# A nanobody interface with ribosomal protein L23a

The starting design was a 125-residue nanobody set against ribosomal protein L23a, a component of the large ribosomal subunit. All structures and binding effects described here were predicted by computation, and none was measured in a laboratory.

Target sequence: MKKIEDNNTLVFIVDVKANKHQIKQTVKKLYDIDVAKVNTLIRPDGEKKAYVQLAPDYDALDVANKIGII

Starting nanobody: QVQLQESGGGLVQAGGSLRLSCAASGRSIDDLIIGWFRKAPGKEREFVAAIIVASDLPYYADSVKGRFAFSRDNAKNTVYLQMNSLKPEDTAVYYCVAILLVITSDGLVKTKKYWGQGTQVTVSS

In silico complex, binder last:
């Protein structure tokens, strides 16, 4: 089974000028969750994408509840 | 900008199986959270399941846990919901939803939701 190293991770589309620290603080403050790591990349079309890995004591279900999916 | 096409609904006997498809266009499913909700006559719309596609992390409502499972085909930009051991209470119109998370330049998080048209699932006893 192929395991994705960035499990427990949310994907955000972000402003190209946003840095990792700003992204981490935004998610932490808005959702009151601990963020373990942020990785970013800029796609060829110019869109910036952020992978926000949550701390081990959170899971994606808890975040889904906080963002109103379920 | 995201368009969804559900398919795979139909009529099935209790204990049977169906596989729902949610085909996305306009954006890679790896950017999205894909969910399923269902609406039965006389009932409120209820959450069925969702997956954070990039992380391959599914969640299931208690009523379907152990019977429903996500899978995907990246080449078709499609998420599947395998529905096994179907019961008459699973009868509903099933709607796929795509959720895109955006952090705006002013530091706000916006959630964009895109809904499909729905596919009917009918489970006879």
């Amino acid at each position: 089974m192929k395991k994705i190293e960035d499990n427990n991770t949310l994907v955000f589309i972000v402003d190209v000028k946003a840095n990792k620290h700003q992204i981490k603080q935004t998610v932490k403050k808005l959702y009151d969750i601990d963020v373990a790591k942020v990785n970013t990349l800029i796609r060829p079309d110019g869109e910036k994408k952020a992978y926000v890995q949550l701390a081990p004591d959170y899971d994606a279900l808890d975040v889904a509840n906080k963002i109103g999916i379920i | 900008q995201v368009q969804l096409q559900e398919s795979g609904g139909g009529l099935v006997q209790a204990g049977g199986s169906l596989r729902l498809s949610c085909a996305a266009s306009g954006r890679s499913i790896d950017d999205l959270i894909i969910g399923w909700f269902r609406k039965a006559p006389g009932k409120e719309r209820e959450f069925v399941a969702a997956i954070i596609v990039a992380s391959d992390l599914p969640y299931y409502a208690d009523s379907v846990k152990g019977r429903f499972a996500f899978s995907r085909d990246n080449a078709k930009n499609t998420v599947y919901l395998q529905m096994n051991s179907l019961k008459p209470e699973d009868t509903a119109v099933y709607y796929c939803v795509a959720i895109l998370l955006v952090i705006t330049s002013d530091g706000l998080v916006k959630t964009k939701k895109y809904w499909g048209q729905g596919t009917q699932v009918t489970v006879s006893s």

Residues are numbered sequentially along each chain, without an antibody numbering scheme. The nanobody's third binding loop, CDR3, lay along a target strand, where its Leu101 and Ile103 formed backbone hydrogen bonds with target Ile13 and rested against target Phe12. In CDR1, Arg27 formed a salt bridge with target Glu47, as did Asp31 with target Arg43 and Lys49. CDR2 reached the target helix around Ala60, while nanobody Ile33, Phe47 and Ile99 met the target's terminal Ile69 and Ile70.

Each candidate was made by substitution in the best nanobody so far, called the reference, and compared with it.

## The target strand and the neighboring helix

The first candidate combined Asp31Glu and Leu101Pro, and its predicted binding was weaker. Glu31 kept both salt bridges, and Pro101 kept the contact with target Phe12 and the backbone bond to target Ile13, but nanobody Ile103 left target Thr26. Proline restricts the backbone and may have suited this extended segment poorly.

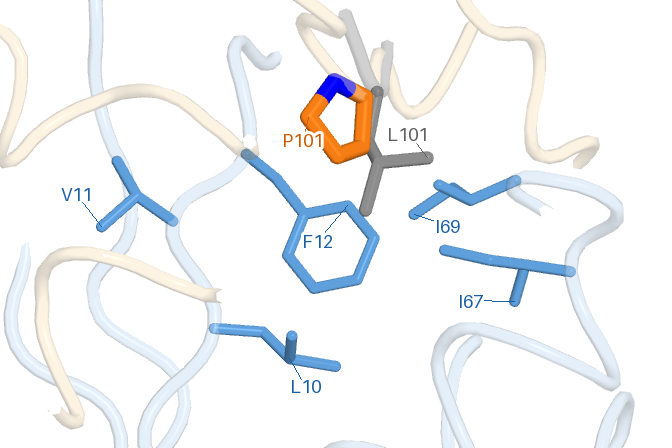
Leu101Pro is shown with the old side chain in gray, the new one in orange, and target residues including Phe12 and Ile69 in blue. These views use one predicted model apiece and draw its polar contacts as dashes; some don't hold up in repeat predictions, and the text doesn't count them.

Tyr59Pro, Ile99Leu and Thr111Gln together left computed binding about the same. Pro59 still touched target Ala60 but gave up tyrosine's hydrogen bond and its contacts with target Leu61 and Ala64. Meanwhile, Leu99 reached target Ile67, and Gln111 bonded to that residue's backbone. The gains may have offset the losses.

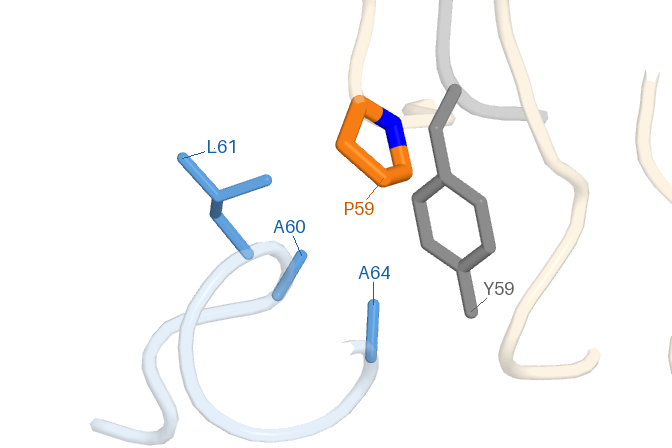
Tyr59Pro is shown beside target Ala60, Leu61 and Ala64.

With Thr104Asp and Ser105Pro, the candidate ranked about level with the reference. Position 104 had no lasting target contact in either form, and proline lay against target Asp15 as serine had. The starting design remained the reference.

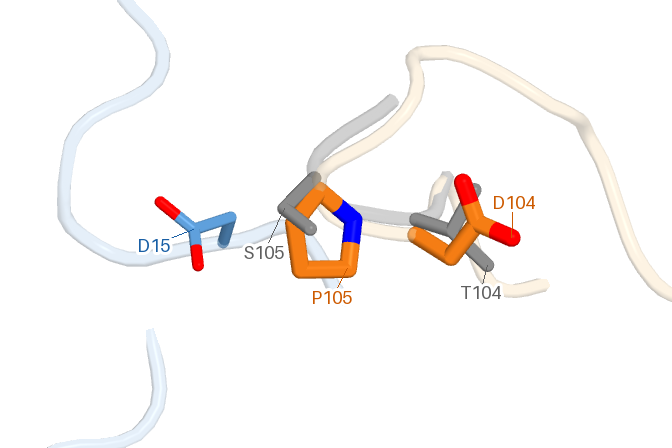
Ser105Pro and Thr104Asp are shown with target Asp15.

Ala54Val with Gly107Leu was predicted to improve binding. Alanine had only grazed target Val11, whereas valine settled against it. Leu107 reached target Gln22, and nanobody Ile103 gained a backbone bond with target Asp15, although Asp31 lost its bridge to target Arg43. Both larger side chains plausibly filled unused space, and the pair was carried forward.

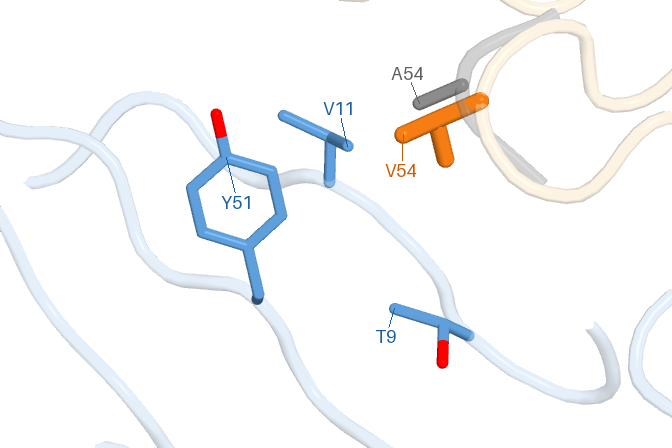
Ala54Val is shown near target Thr9, Val11 and Tyr51.

After Asp31Thr, Ser55Arg and Leu101Ile, computed binding went down sharply. Thr31 touched target Lys49 but could not form a salt bridge with it. Arg55 bonded to the target backbone at Asp6, where serine had bonded at Thr9. Ile101 kept leucine's contacts, although nanobody Val109 left target Phe12. The lost charge pair was one possible cause among several.

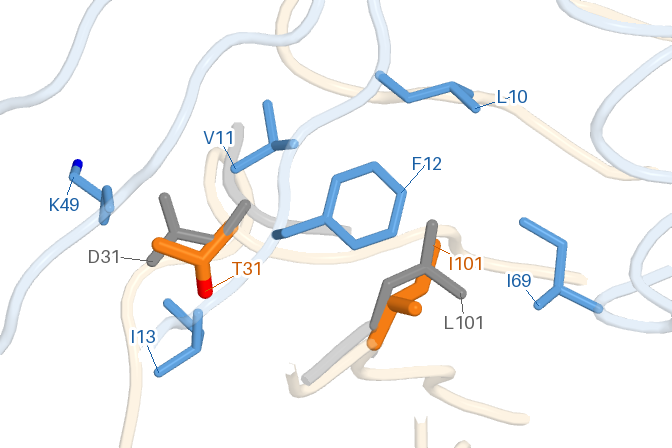
Leu101Ile and Asp31Thr are shown with target residues including Phe12, Ile13 and Lys49.

A candidate carrying Asp31Gly and Leu101Asp ranked far worse. Glycine removed the salt bridge to target Lys49. Asp101 retained the backbone bond but placed a carboxylate against target Phe12 and Ile69. Withdrawing a charge from water into such nonpolar surroundings is usually costly and probably contributed here.

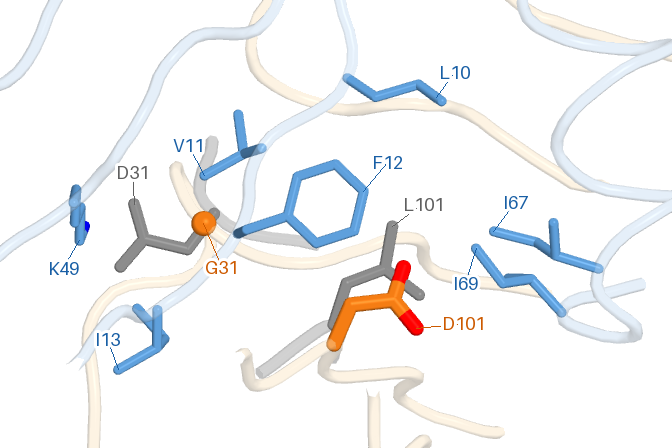
Leu101Asp and Asp31Gly are shown with target residues including Phe12, Lys49 and Ile69.

## The surface around target Tyr31, Ile67 and Ile69

Pro58Thr and Thr111Glu made predicted binding stronger. Position 58 only brushed target Leu61 before and after. Thr111 had touched target Ile69, whereas Glu111 lay against target Ile67 and hydrogen-bonded to target Tyr31. Glutamate seemed to suit this boundary, offering methylene groups to the isoleucine and an acceptor to the tyrosine hydroxyl. Both substitutions entered the reference.

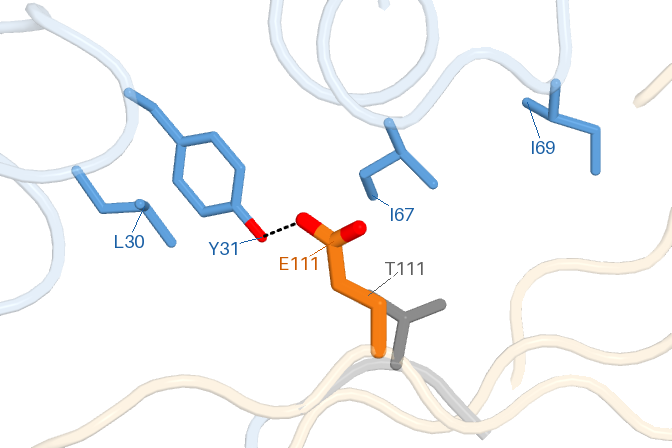
Thr111Glu is shown among target Leu30, Tyr31, Ile67 and Ile69.

Ile99Gln with Thr104Lys was predicted to impair binding. Gln99 exchanged isoleucine's packing against target Ile67 and Ile69 for a hydrogen bond to the Ile67 backbone, while position 104 stayed at the margin. The polar bond may have been poor compensation for the lost hydrophobic contact.

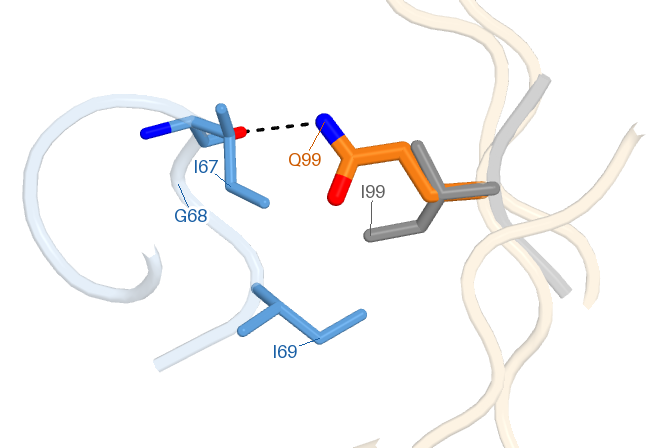
Ile99Gln is shown beside target Ile67, Gly68 and Ile69.

When Ile99Val was paired with Leu101Arg, computed binding went down. Val99 had no persistent target contact in this candidate. Arg101 kept leucine's contacts and added hydrogen bonds to target Tyr31 and the backbone of target Ile67. These apparently failed to repay the lost packing, the cost of a charge beside target Phe12, or both.

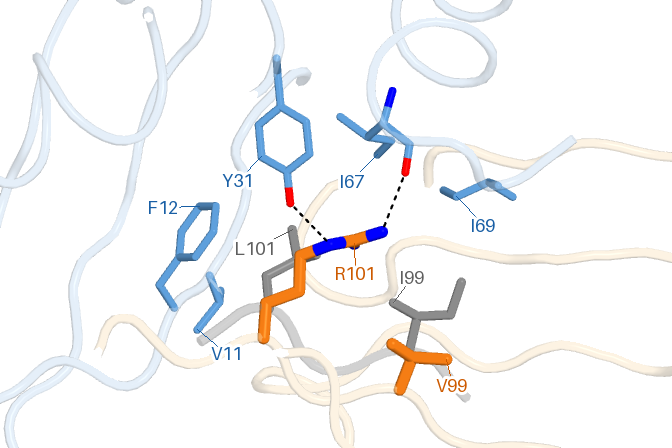
Leu101Arg and Ile99Val are shown with target residues including Phe12, Tyr31 and Ile67.

The combination of Ile99Val, Thr104Asn and Lys113Phe ranked better. Here Val99 held its contacts with target Ile67 and Ile69. Phe113 covered the same residues, where lysine had scarcely reached Ile67, and Asn104 remained peripheral. An aromatic ring on this nonpolar patch was the likeliest explanation, though its effect was not isolated. All three substitutions were carried forward.

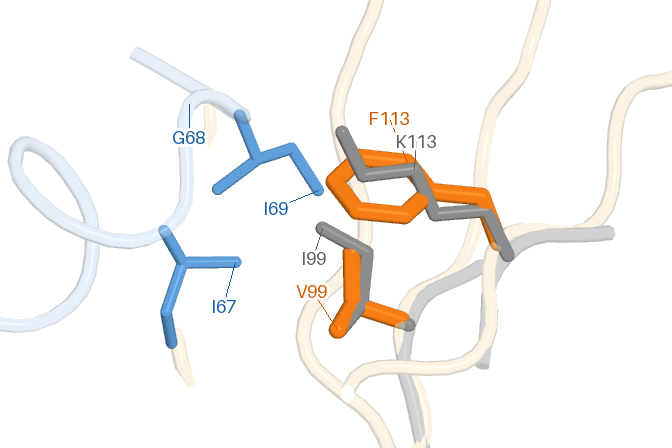
Ile99Val and Lys113Phe are shown against target Ile67, Gly68 and Ile69.

## The CDR1 and CDR2 contacts beside CDR3

Arg27Lys and Leu107His left predicted binding essentially unchanged, and the reference stood. Lys27 preserved the salt bridge to target Glu47 while losing contact with target Ile13, and His107 took over leucine's contact with target Gln22. At position 27, the charge may have mattered more than the exact shape.

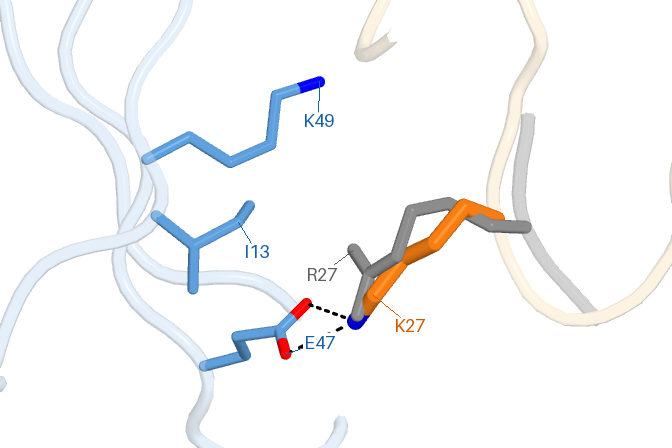
Arg27Lys is shown with target Ile13, Glu47 and Lys49.

Asp31Glu with the reversion Val54Ala ranked about the same and was not retained. Glu31 maintained the bridges to target Arg43 and Lys49, while Ala54 gave up valine's close contact with target Val11 and Tyr51. This tolerance cautioned against crediting the earlier gain to Val54 alone. It also suggested that proline had been the main liability in the first candidate.

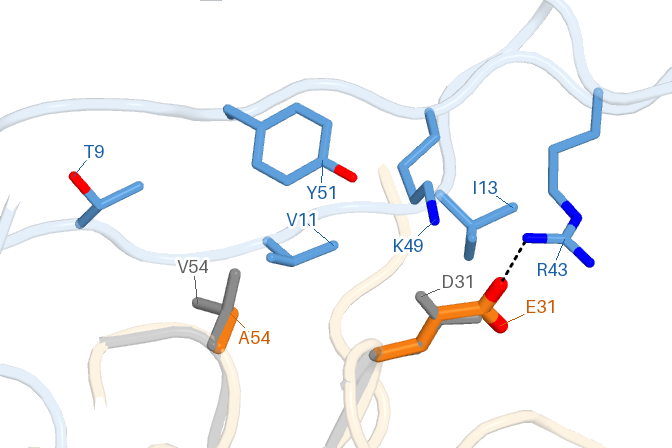
Asp31Glu and Val54Ala are shown with target residues including Val11, Arg43, Lys49 and Tyr51.

With Ile33Thr, Ser55Lys and Leu101Glu, predicted binding was much weaker. Position 33 shifted from target Ile69 to Ile67, and Lys55 lacked serine's bond to target Thr9. Glu101 bonded to target Tyr31 but left target Ile67. Nanobody Phe47 and Ala50 also lost contacts with the target's terminal isoleucines, so poorer hydrophobic packing was a plausible cause.

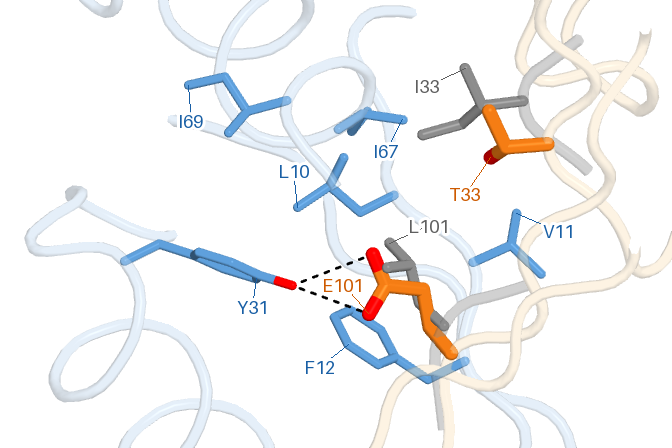
Leu101Glu and Ile33Thr are shown with target residues including Phe12, Tyr31, Ile67 and Ile69.

Ser55Ala and Leu57Lys made little difference to computed binding, and neither was kept. Ala55 lost the hydrogen bond to target Thr9. Lys57 traded leucine's contact with target Leu61 for a hydrogen bond to target Asn7 and a salt bridge with target Asp59. Either the changes balanced or these contacts contributed little.

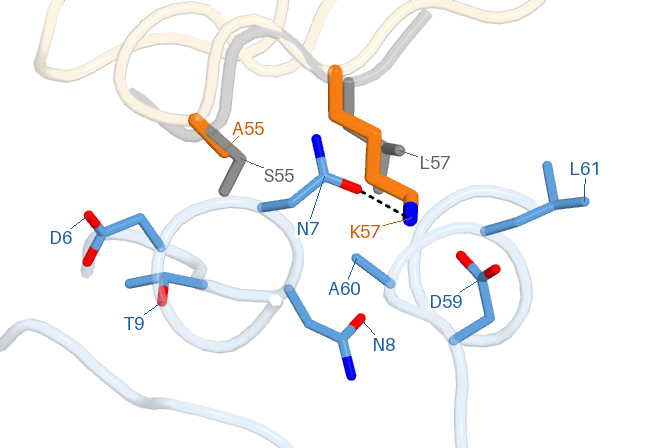
Leu57Lys and Ser55Ala are shown with target residues including Asn7, Thr9, Asp59 and Leu61.

## The hydrophobic center and its polar rim

The candidate bearing Asn104Thr and Glu111Val ranked worse. Position 104 again hardly met target Asp15. Val111 still touched target Ile67 but could not hydrogen-bond to target Tyr31. This supported a role for the glutamate bond, although packing was also lost at nanobody positions 47, 50 and 57.

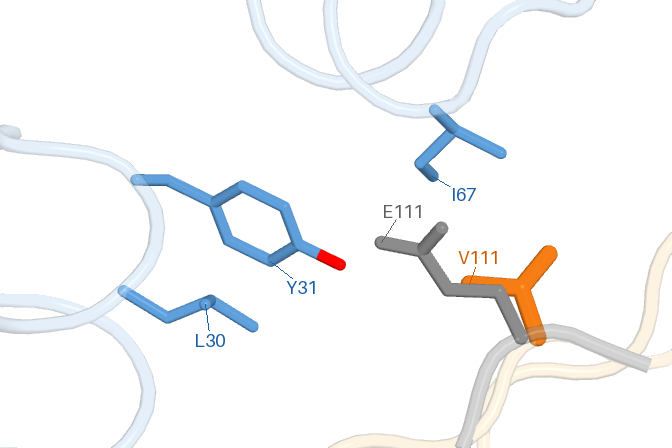
Glu111Val is shown beside target Leu30, Tyr31 and Ile67.

Together, Asp31Ser, Ala50Gln and Ser55Thr were predicted to impair binding. Ser31 replaced the salt bridges with a hydrogen bond to target Lys49. Position 50 turned from target Ile70 toward target Ala64 and Asn65, and Thr55 lost the bond to target Thr9. The result fitted a preference for an acid at position 31, but nanobody contacts with target Ile69 were lost as well.

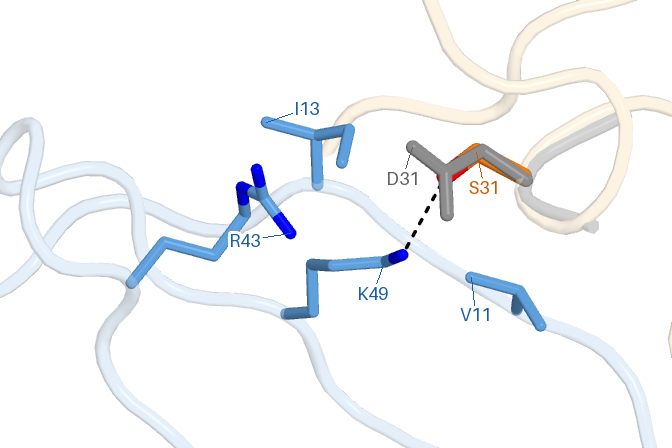
Asp31Ser is shown with target Val11, Ile13, Arg43 and Lys49.

For Asp30Glu, Tyr59Phe and Leu101Ala, computed binding went down. Position 30 stayed marginal, and Phe59 reproduced tyrosine's contacts with target Leu61 and Ile70. Ala101 kept the backbone bond but no longer reached target Ile67, and nanobody Val109 left target Phe12. The shortened side chain at 101 probably left this region underfilled.

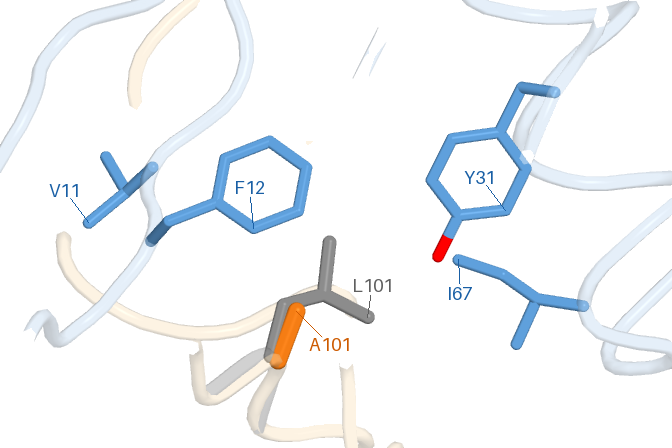
Leu101Ala is shown among target Val11, Phe12, Tyr31 and Ile67.

Arg27Pro, Ala50Pro and Ser55Thr gave a candidate that ranked far worse. Pro27 lost both the salt bridge to target Glu47 and the contact with target Ile13. Pro50 kept target Ile70 and added target Leu61, while Thr55 bonded to the target backbone at Asn7 instead of Thr9. The missing charge pair and the backbone constraints of two prolines could each have contributed.

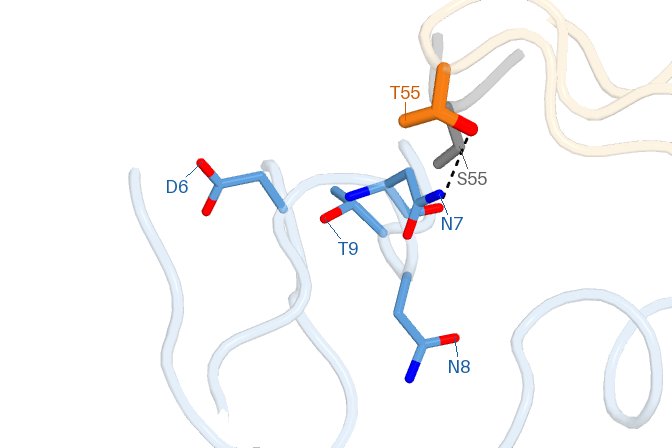
Ser55Thr is shown beside target Asp6, Asn7, Asn8 and Thr9.

## The whole interface

The best design was the reference established by the tenth candidate. It carried Ala54Val, Pro58Thr, Ile99Val, Thr104Asn, Gly107Leu, Thr111Glu and Lys113Phe. It ranked far better than the starting design, and its interface was predicted with confidence.

Final nanobody: QVQLQESGGGLVQAGGSLRLSCAASGRSIDDLIIGWFRKAPGKEREFVAAIIVVSDLTYYADSVKGRFAFSRDNAKNTVYLQMNSLKPEDTAVYYCVAVLLVINSDLLVKEKFYWGQGTQVTVSS

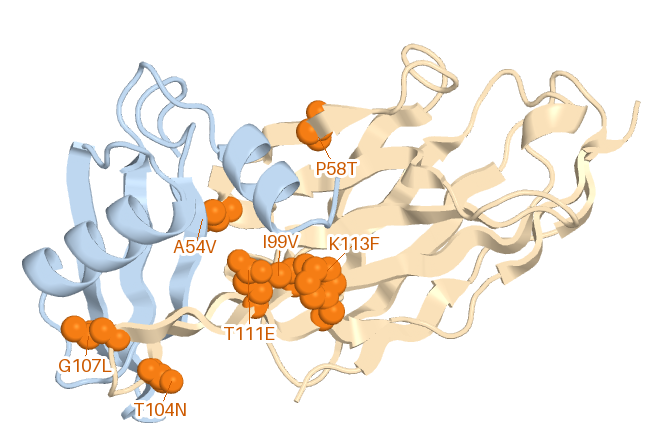
The final complex is shown with the target in pale blue, the nanobody in pale orange, and side chains that differ from the start as orange spheres.

The predictions favored a binder whose CDR3 paired its backbone with target Ile13 and Asp15 while Leu101 and Ile103 covered target Phe12. Every candidate that replaced Leu101 ranked worse despite keeping its backbone bond, although each carried other substitutions too. Over target Ile67 and Ile69, the favored side chains were nonpolar: an aliphatic residue at 99 and phenylalanine at 113, supported by nanobody Ile33, Phe37 and Phe47.

Around this center, the predictions favored an acid at 31 for target Arg43 and Lys49, a base at 27 for target Glu47, and glutamate at 111 for target Tyr31. Nanobody positions 54, 57, 104, 105 and 107 tolerated some variation. The changes to avoid, as far as combined substitutions could show, were a charge, proline or small side chain at 101, a polar residue at 99, and removal of the rim's salt bridges. New hydrogen bonds did not reliably make up for lost hydrophobic packing.